Mutating a minibinder against phospholipase D

The target is phospholipase D from Actinomycetes, possibly a single domain of it: MSAASRLGALLGRDEASAVAAALRQRHLPHLAAQRAFPLHRAEVKLLLSDLIATVGGADLAAAVLDGIAAVPRTTCPEPVWTTPNVPGIEGRTTLAVADMINRAERSVYAATYSASSKAEYVQALTNAIDRGVSVTIVLDRGMQEKNGGAVPKALAGARMWAYAPEPAGSWTPLQHAKLVVIDGNSALVTSANFSDSAARVNLECGLLSRDPEVAGGLVRQLETLYQQGALVDF

Starting binder: LTEEDLEELDAVDDDDFDEMLAIFRRLARKVGLSPRAAQPFLWKYTDRAEEAERLGDDEALRRTTREARRAARRLLREAAQ

Backbone model:
Amino acid sequence: MSAASRLGALLGRDEASAVAAALRQRHLPHLAAQRAFPLHRAEVKLLLSDLIATVGGADLAAAVLDGIAAVPRTTCPEPVWTTPNVPGIEGRTTLAVADMINRAERSVYAATYSASSKAEYVQALTNAIDRGVSVTIVLDRGMQEKNGGAVPKALAGARMWAYAPEPAGSWTPLQHAKLVVIDGNSALVTSANFSDSAARVNLECGLLSRDPEVAGGLVRQLETLYQQGALVDF
Amino acid sequence: LTEEDLEELDAVDDDDFDEMLAIFRRLARKVGLSPRAAQPFLWKYTDRAEEAERLGDDEALRRTTREARRAARRLLREAAQ
């Protein structure tokens, strides 16, 4: 598979555009590759060096990346793992989720069942608020009561929603979704809560989508649930 | 908050929601509008801009940028008092 074809398989639209811009700014491949999703950076660095050599310069490589970014395509969702540090199968899933939030330029929608105010995910949301990024988070009311309200306090100012079902006998319904949507154009749906154990010790799996229709659909569904009263102000 | 600051905000191209947002963030810091207090403005107009862009609806994007600029102007003036 050519470097161009492999880069097209690895990079989403916004990533490819950002890498192209970095090359035009004369960034070397290792610096330009930092614009890619963390899980791919080492491979993207090598592919960019190969592409530049193949096409005869950074400006031509940037034009190829612009072509990659311009092609409408359905990208296959990509698995994202949070793993303990096991030799030979280590992953960077904690950094990947926090890095998604840290890269947000406009908006974050998040949902989690449990959260810790000290977890890297919550710190990333606080940093996004401080940068002037729109933050909406869906929480489980019962779990936040057990946590003493530290997470709602840490995220003060964000739009906070809770699941408010009708009572169902002896069962306590939960807000059990775990997801993040970045800038309305990428989304991660995951098993991982916004907790320190999810970040550091648990085996977690999720699916990353760079399809704006998937991201937009998730946002619209959360907004619809709020309009219908299934989600309420926290 | 100076008349020149407000003129800069007003000069933003209606197609360039991101430039409007960047100017808003800078002026908000200048007048001491906290990022947390800005959240209702941010989620309202970023949600609309992102939907307009996803649908390719240029008229909706321009309308959103104009409305956001007016709301930003009011919010900045209130914070500067």

The structures and every effect on binding described here are a model's predictions, not measurements.

Mutant 1. The first mutation is R54E, in the binder's third helix, where the arginine rests against target G216 and near the like charge of target R220. By the model, this mutant is far less likely to bind than the starting design, and it has no reliable docking position. An acid might seem a good partner for R220, but it may add too much negative charge near target E213 and the binder's own E50 and E51. The starting design remains the running best.

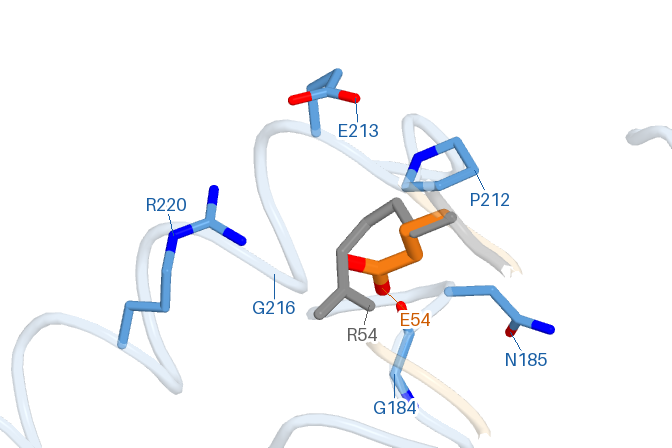
R54E overlaid on the earlier pose near target E213, G216 and R220, with the old side chain gray, the new one orange and target residues blue. Dashes in these pictures mark polar contacts in a single prediction; only those that persist from model to model count as bonds in the text.

Mutant 2. D47Q, on the same helix, replaces an aspartate that packs against and hydrogen-bonds to target Y109, forms a salt bridge with target R159 and lies near the acidic target E223. The model finds this mutant more likely to bind, so it becomes the running best. Q47 only grazes target Y109, V219 and E223. Meanwhile, binder W43 gains packing on target S134 and a hydrogen bond to the backbone of target V135, and binder R54 trades target G216 for a salt bridge with target E213. Removing a charge beside E223 may let the helix settle better.

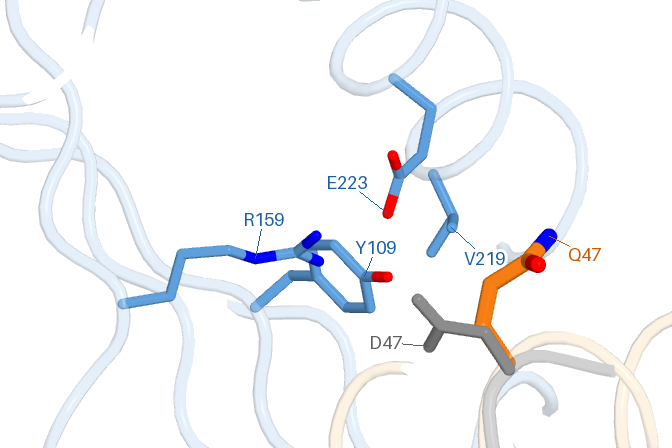
D47Q with target Y109, R159, V219 and E223.

Mutant 3. L42T, E50T, E51D and R54Q all alter the third helix. Binder L42 covers target G132 and S134, while E50 packs against target R106 and D183 and hydrogen-bonds to target S107. E51 and R54 form salt bridges with target R220 and E213, respectively. Binding becomes much less likely in the model, and mutant 2 stays. T42 keeps only S134, T50 hydrogen-bonds to R106, D51 has no lasting partner, and Q54 hydrogen-bonds to target R220 and the backbone of target G184. The new bonds apparently cannot replace the lost packing and salt bridges.

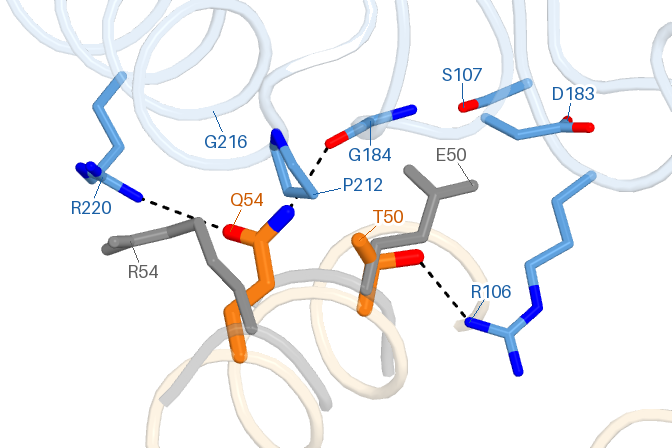
R54Q and E50T with target R106, S107, G184 and R220.

Mutant 4. Here P35A, R36Y, E50N and R54E are combined. Binder P35 rests on target D130, and R36 hydrogen-bonds to the backbone of target A154 and A156. E50 contacts target R106, S107 and D183, and R54 pairs with target E213. The model rates the combination far less likely to bind and cannot place it with confidence, so it is dropped. R54E was damaging alone and could be enough to explain this.

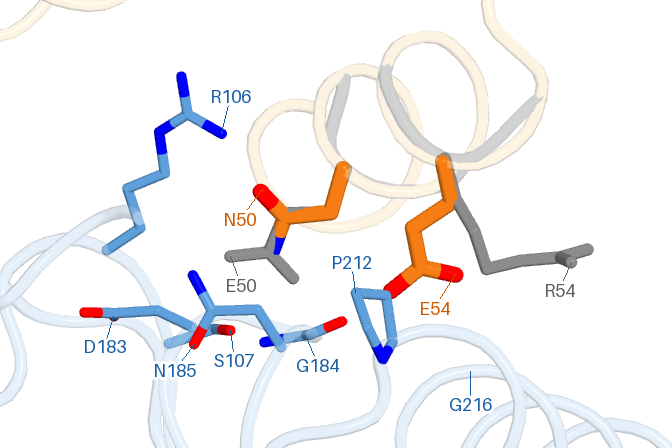
E50N and R54E overlaid on the earlier pose near target R106, S107 and D183.

Mutant 5. W43Q replaces a binder tryptophan that lies across target S134, A158 and R159 and hydrogen-bonds to the backbone of target V135. This mutant is much less likely to bind, by the model, and is not kept. Q43 preserves the hydrogen bond and touches S134 and R159, but loses A158, and binder E51 loses its salt bridge with target R220. The broad indole ring probably provides packing that a slim amide cannot.

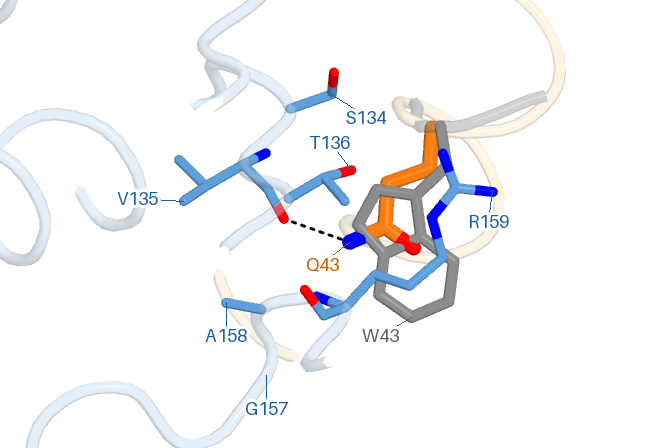
W43Q with target S134, V135, A158 and R159.

Mutant 6. L42I and E50T change the binder leucine over target G132 and S134 and the glutamate against target R106, S107 and D183. The modelled likelihood of binding falls sharply, leaving mutant 2 in place. I42 keeps the leucine's partners, but T50 only hydrogen-bonds to R106. Binder W43 also loses its bond to target V135, and binder R54 its bridge to target E213. The shorter reach of threonine is a plausible cause, though the branching of isoleucine could contribute.

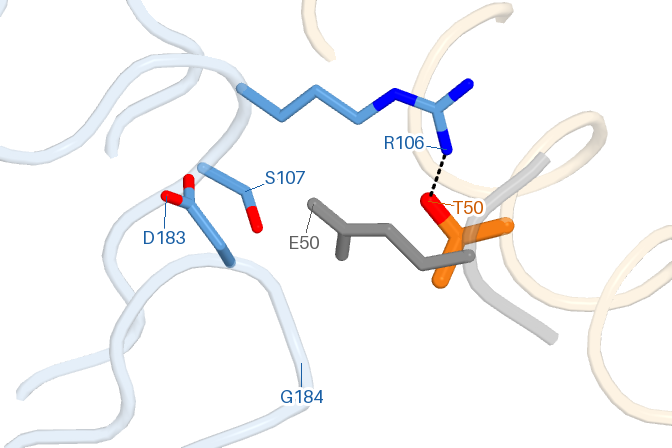
E50T with target R106, S107, D183 and G184.

Mutant 7. R63E reverses a charge in the binder's fourth helix, at a position with no lasting target contact. The model considers it about as likely to bind as the running best, which stays. E63 finds no partner either, consistent with a position outside the interface.

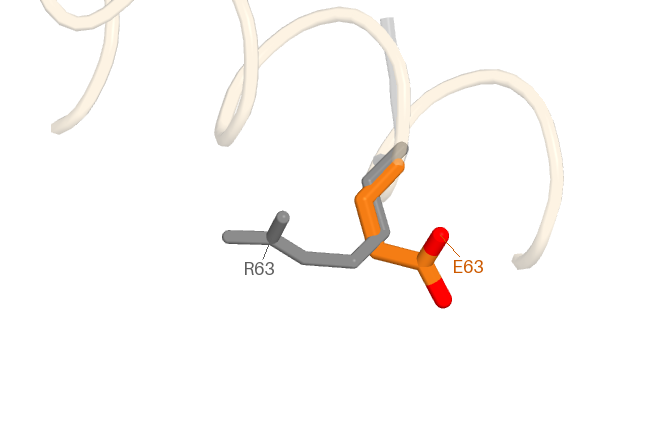
R63E, with no target residue close enough to draw.

Mutant 8. T46V is combined with R63E. Binder T46, in the third helix, packs against target S134, while R63 has no steady partner. The pair is more likely to bind, by the model, and both mutations enter the running best. V46 touches target R106 as well as S134. Binder P35 gains packing on target I129, and binder R36 gains target G157 while losing its bond to target A154. Since R63E alone changed little, T46V probably deserves the credit: a methyl in place of a hydroxyl may pack better against the hydrocarbon stem of R106.

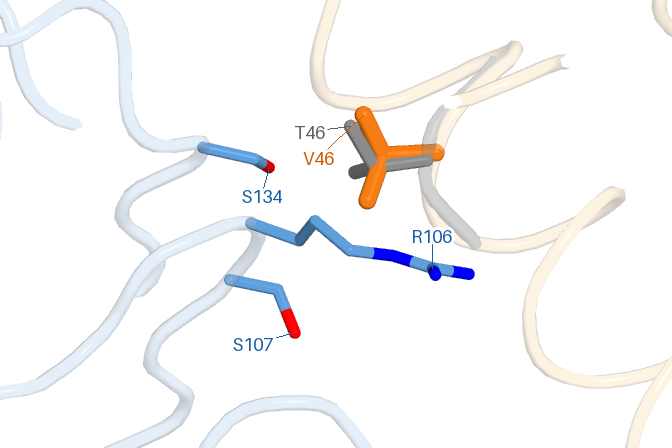
T46V with target R106, S107 and S134.

Mutant 9. The mutations are L21I, R29Y, R36W and R54Q. In the binder's second helix, L21 brushes target R106, and R29 brushes target D130 and R131. R36 packs against target A156 and G157, and R54 bridges to target E213. With these changes the model makes binding far less likely and settles on no dependable arrangement. Losing R54 is again a suspect, though the new aromatic rings may also fit poorly. Mutant 8 stays.

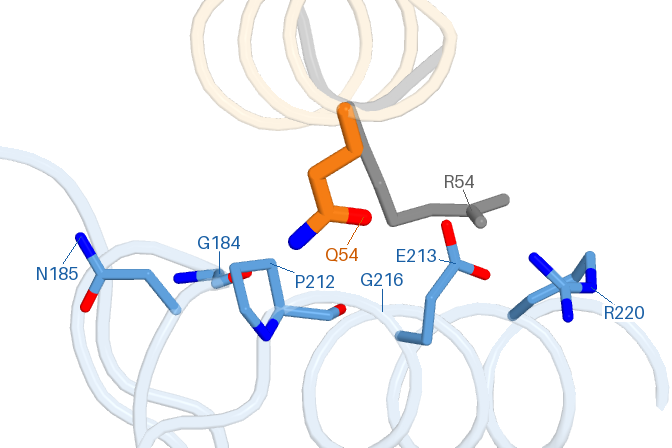
R54Q overlaid on the earlier pose near target E213, G216 and R220.

Mutant 10. R25E, L42Y, E50D and E51K come together. Binder R25 hydrogen-bonds to the backbone of target E105 and G132, and L42 covers target G132 through S134. E50 and E51 form salt bridges with target R106 and R220, respectively. The result is much less likely to bind in the model, which gives it no trustworthy placement, and it is set aside. Glutamate cannot donate arginine's hydrogen bonds, and K51 would face the like charge of R220, but no single cause is isolated.

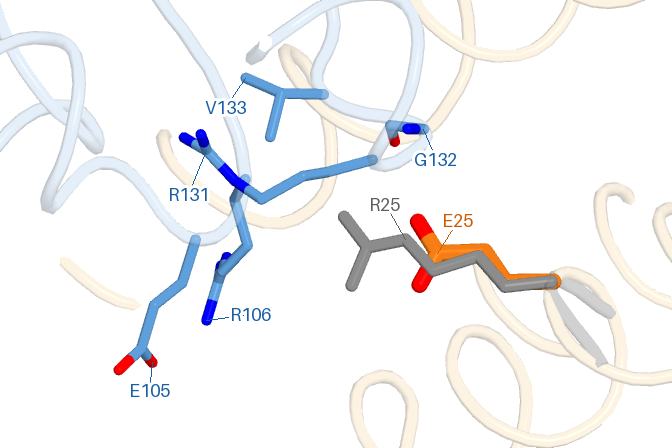
R25E overlaid on the earlier pose near target E105, R131 and G132.

Mutant 11. E19A in the second helix and K44E in the third replace binder residues with no persistent target contact. The predicted likelihood of binding is essentially unchanged, and neither is adopted. The new side chains also stay clear of the target, which likely explains the tolerance.

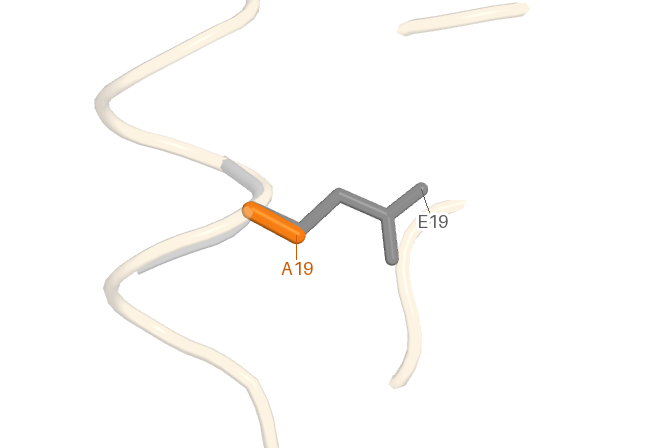
E19A, with no target residue in drawing range.

Mutant 12. E19A and I23V in the second helix are combined with G32R in the following loop and A37R in the third helix. None of the old residues holds a target contact. By the model, this mutant is more likely to bind, and the whole set joins the running best. The new residues make no steady contacts either, so contacts do not explain the gain. The binder's own fold or overall charge might be involved.

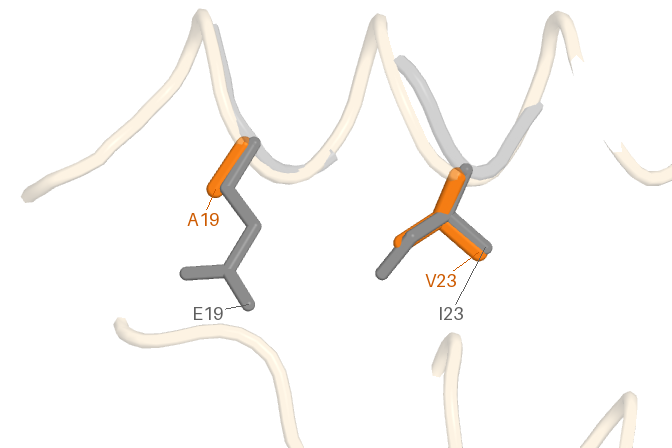
E19A and I23V, with no target residue near enough to show.

Mutant 13. F17W enlarges a second-helix residue that lightly touches target R106. The model judges it less likely to bind, so mutant 12 stays. W17 has no steady target contact. Losing so light a touch explains little, and the larger ring may instead disturb the binder's own packing.

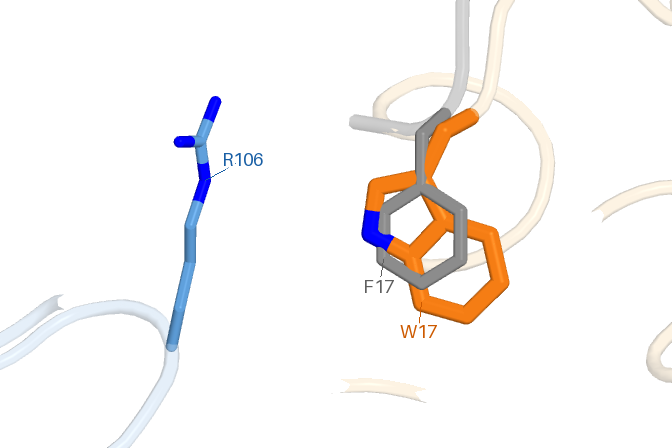
F17W with target R106.

Mutant 14. W43R and E53I replace the binder tryptophan lying on target S134, A158 and R159 and the glutamate paired with target R106. Predicted binding becomes far less likely, with no convincing docked structure, and the pair is discarded. R43 would put a positive charge beside R159 while removing the ring, and I53 cannot form a salt bridge. Either could be responsible.

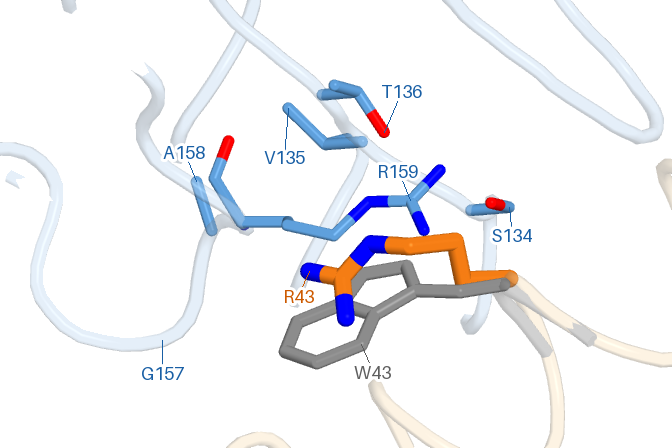
W43R overlaid on the earlier pose near target S134, V135, A158 and R159.

Mutant 15. This one carries Q39F, L42S, E50Q and R54N. Binder Q39 packs against target I129 and hydrogen-bonds to the backbone of target V133 and V135. L42 covers target G132 and S134, E50 contacts target R106, S107 and D183, and R54 pairs with target E213. The model finds it much less likely to bind and leaves its position uncertain. Phenylalanine cannot make those backbone bonds and serine offers little packing, though the lost charges may matter too. The running best is unchanged.

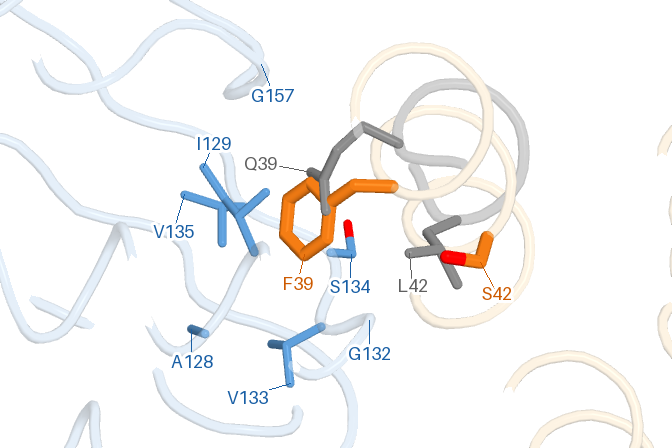
Q39F and L42S overlaid on the earlier pose near target I129 and G132 through V135.

Mutant 16. L21I, Q39E, L42F and E51V are made together. Binder L21 grazes target R106, Q39 bonds to the backbone of target V133 and V135, L42 rests on target G132 and S134, and E51 pairs with target R220. This mutant is far less likely to bind, by the model, and has no credible docking position, so it is not kept. Glutamate lacks the hydrogen-bond donor of glutamine, phenylalanine may crowd G132, and valine cannot pair with R220, but their effects cannot be separated.

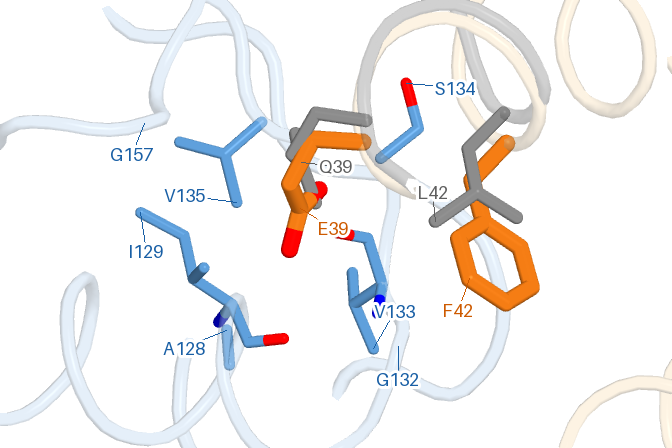
Q39E and L42F overlaid on the earlier pose near target I129 and G132 through V135.

The best design overall is mutant 12, which carries E19A, I23V, G32R, A37R, T46V, D47Q and R63E. The model places it confidently and finds it far more likely to bind than the starting design.

Final binder: LTEEDLEELDAVDDDDFDAMLAVFRRLARKVRLSPRRAQPFLWKYVQRAEEAERLGDDEALRETTREARRAARRLLREAAQ

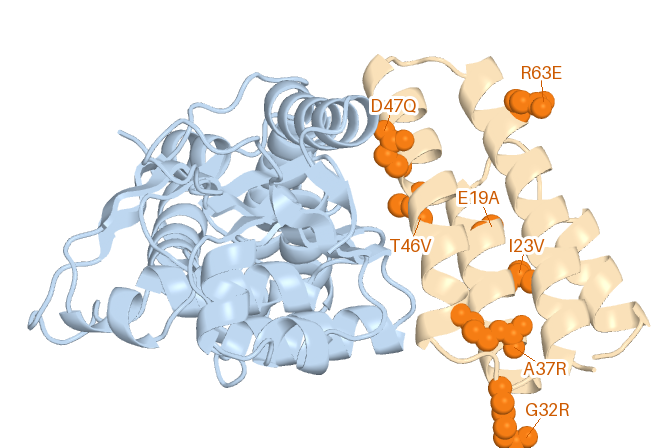
The final complex, with the target pale blue, the binder pale orange and side chains that differ from the start as orange spheres.

The predictions favor a binder whose third helix lies across target S134 and its neighbors. They favor a broad aromatic ring at binder position 43, a small hydrophobic side chain at 46, and neutral glutamine over aspartate at 47, near target E223. Binder Q39 supplies backbone hydrogen bonds and L42 supplies packing, while P35 and R36 rest on the target at the start of the helix.

Around this center, the modelled interface pairs binder D18 and E53 with target R106, binder E51 with target R220, and binder R54 with target E213. Binder E50 reaches target R106 and S107, and binder R25 bonds to the target backbone around G132.

The clearest things to avoid, by the model, are glutamate at binder position 54, glutamine at 43 and, less severely, tryptophan at 17. Binder R25, R36, Q39, L42, E50, E51 and E53 also look worth keeping, although they were changed only in combinations, so their individual importance remains uncertain.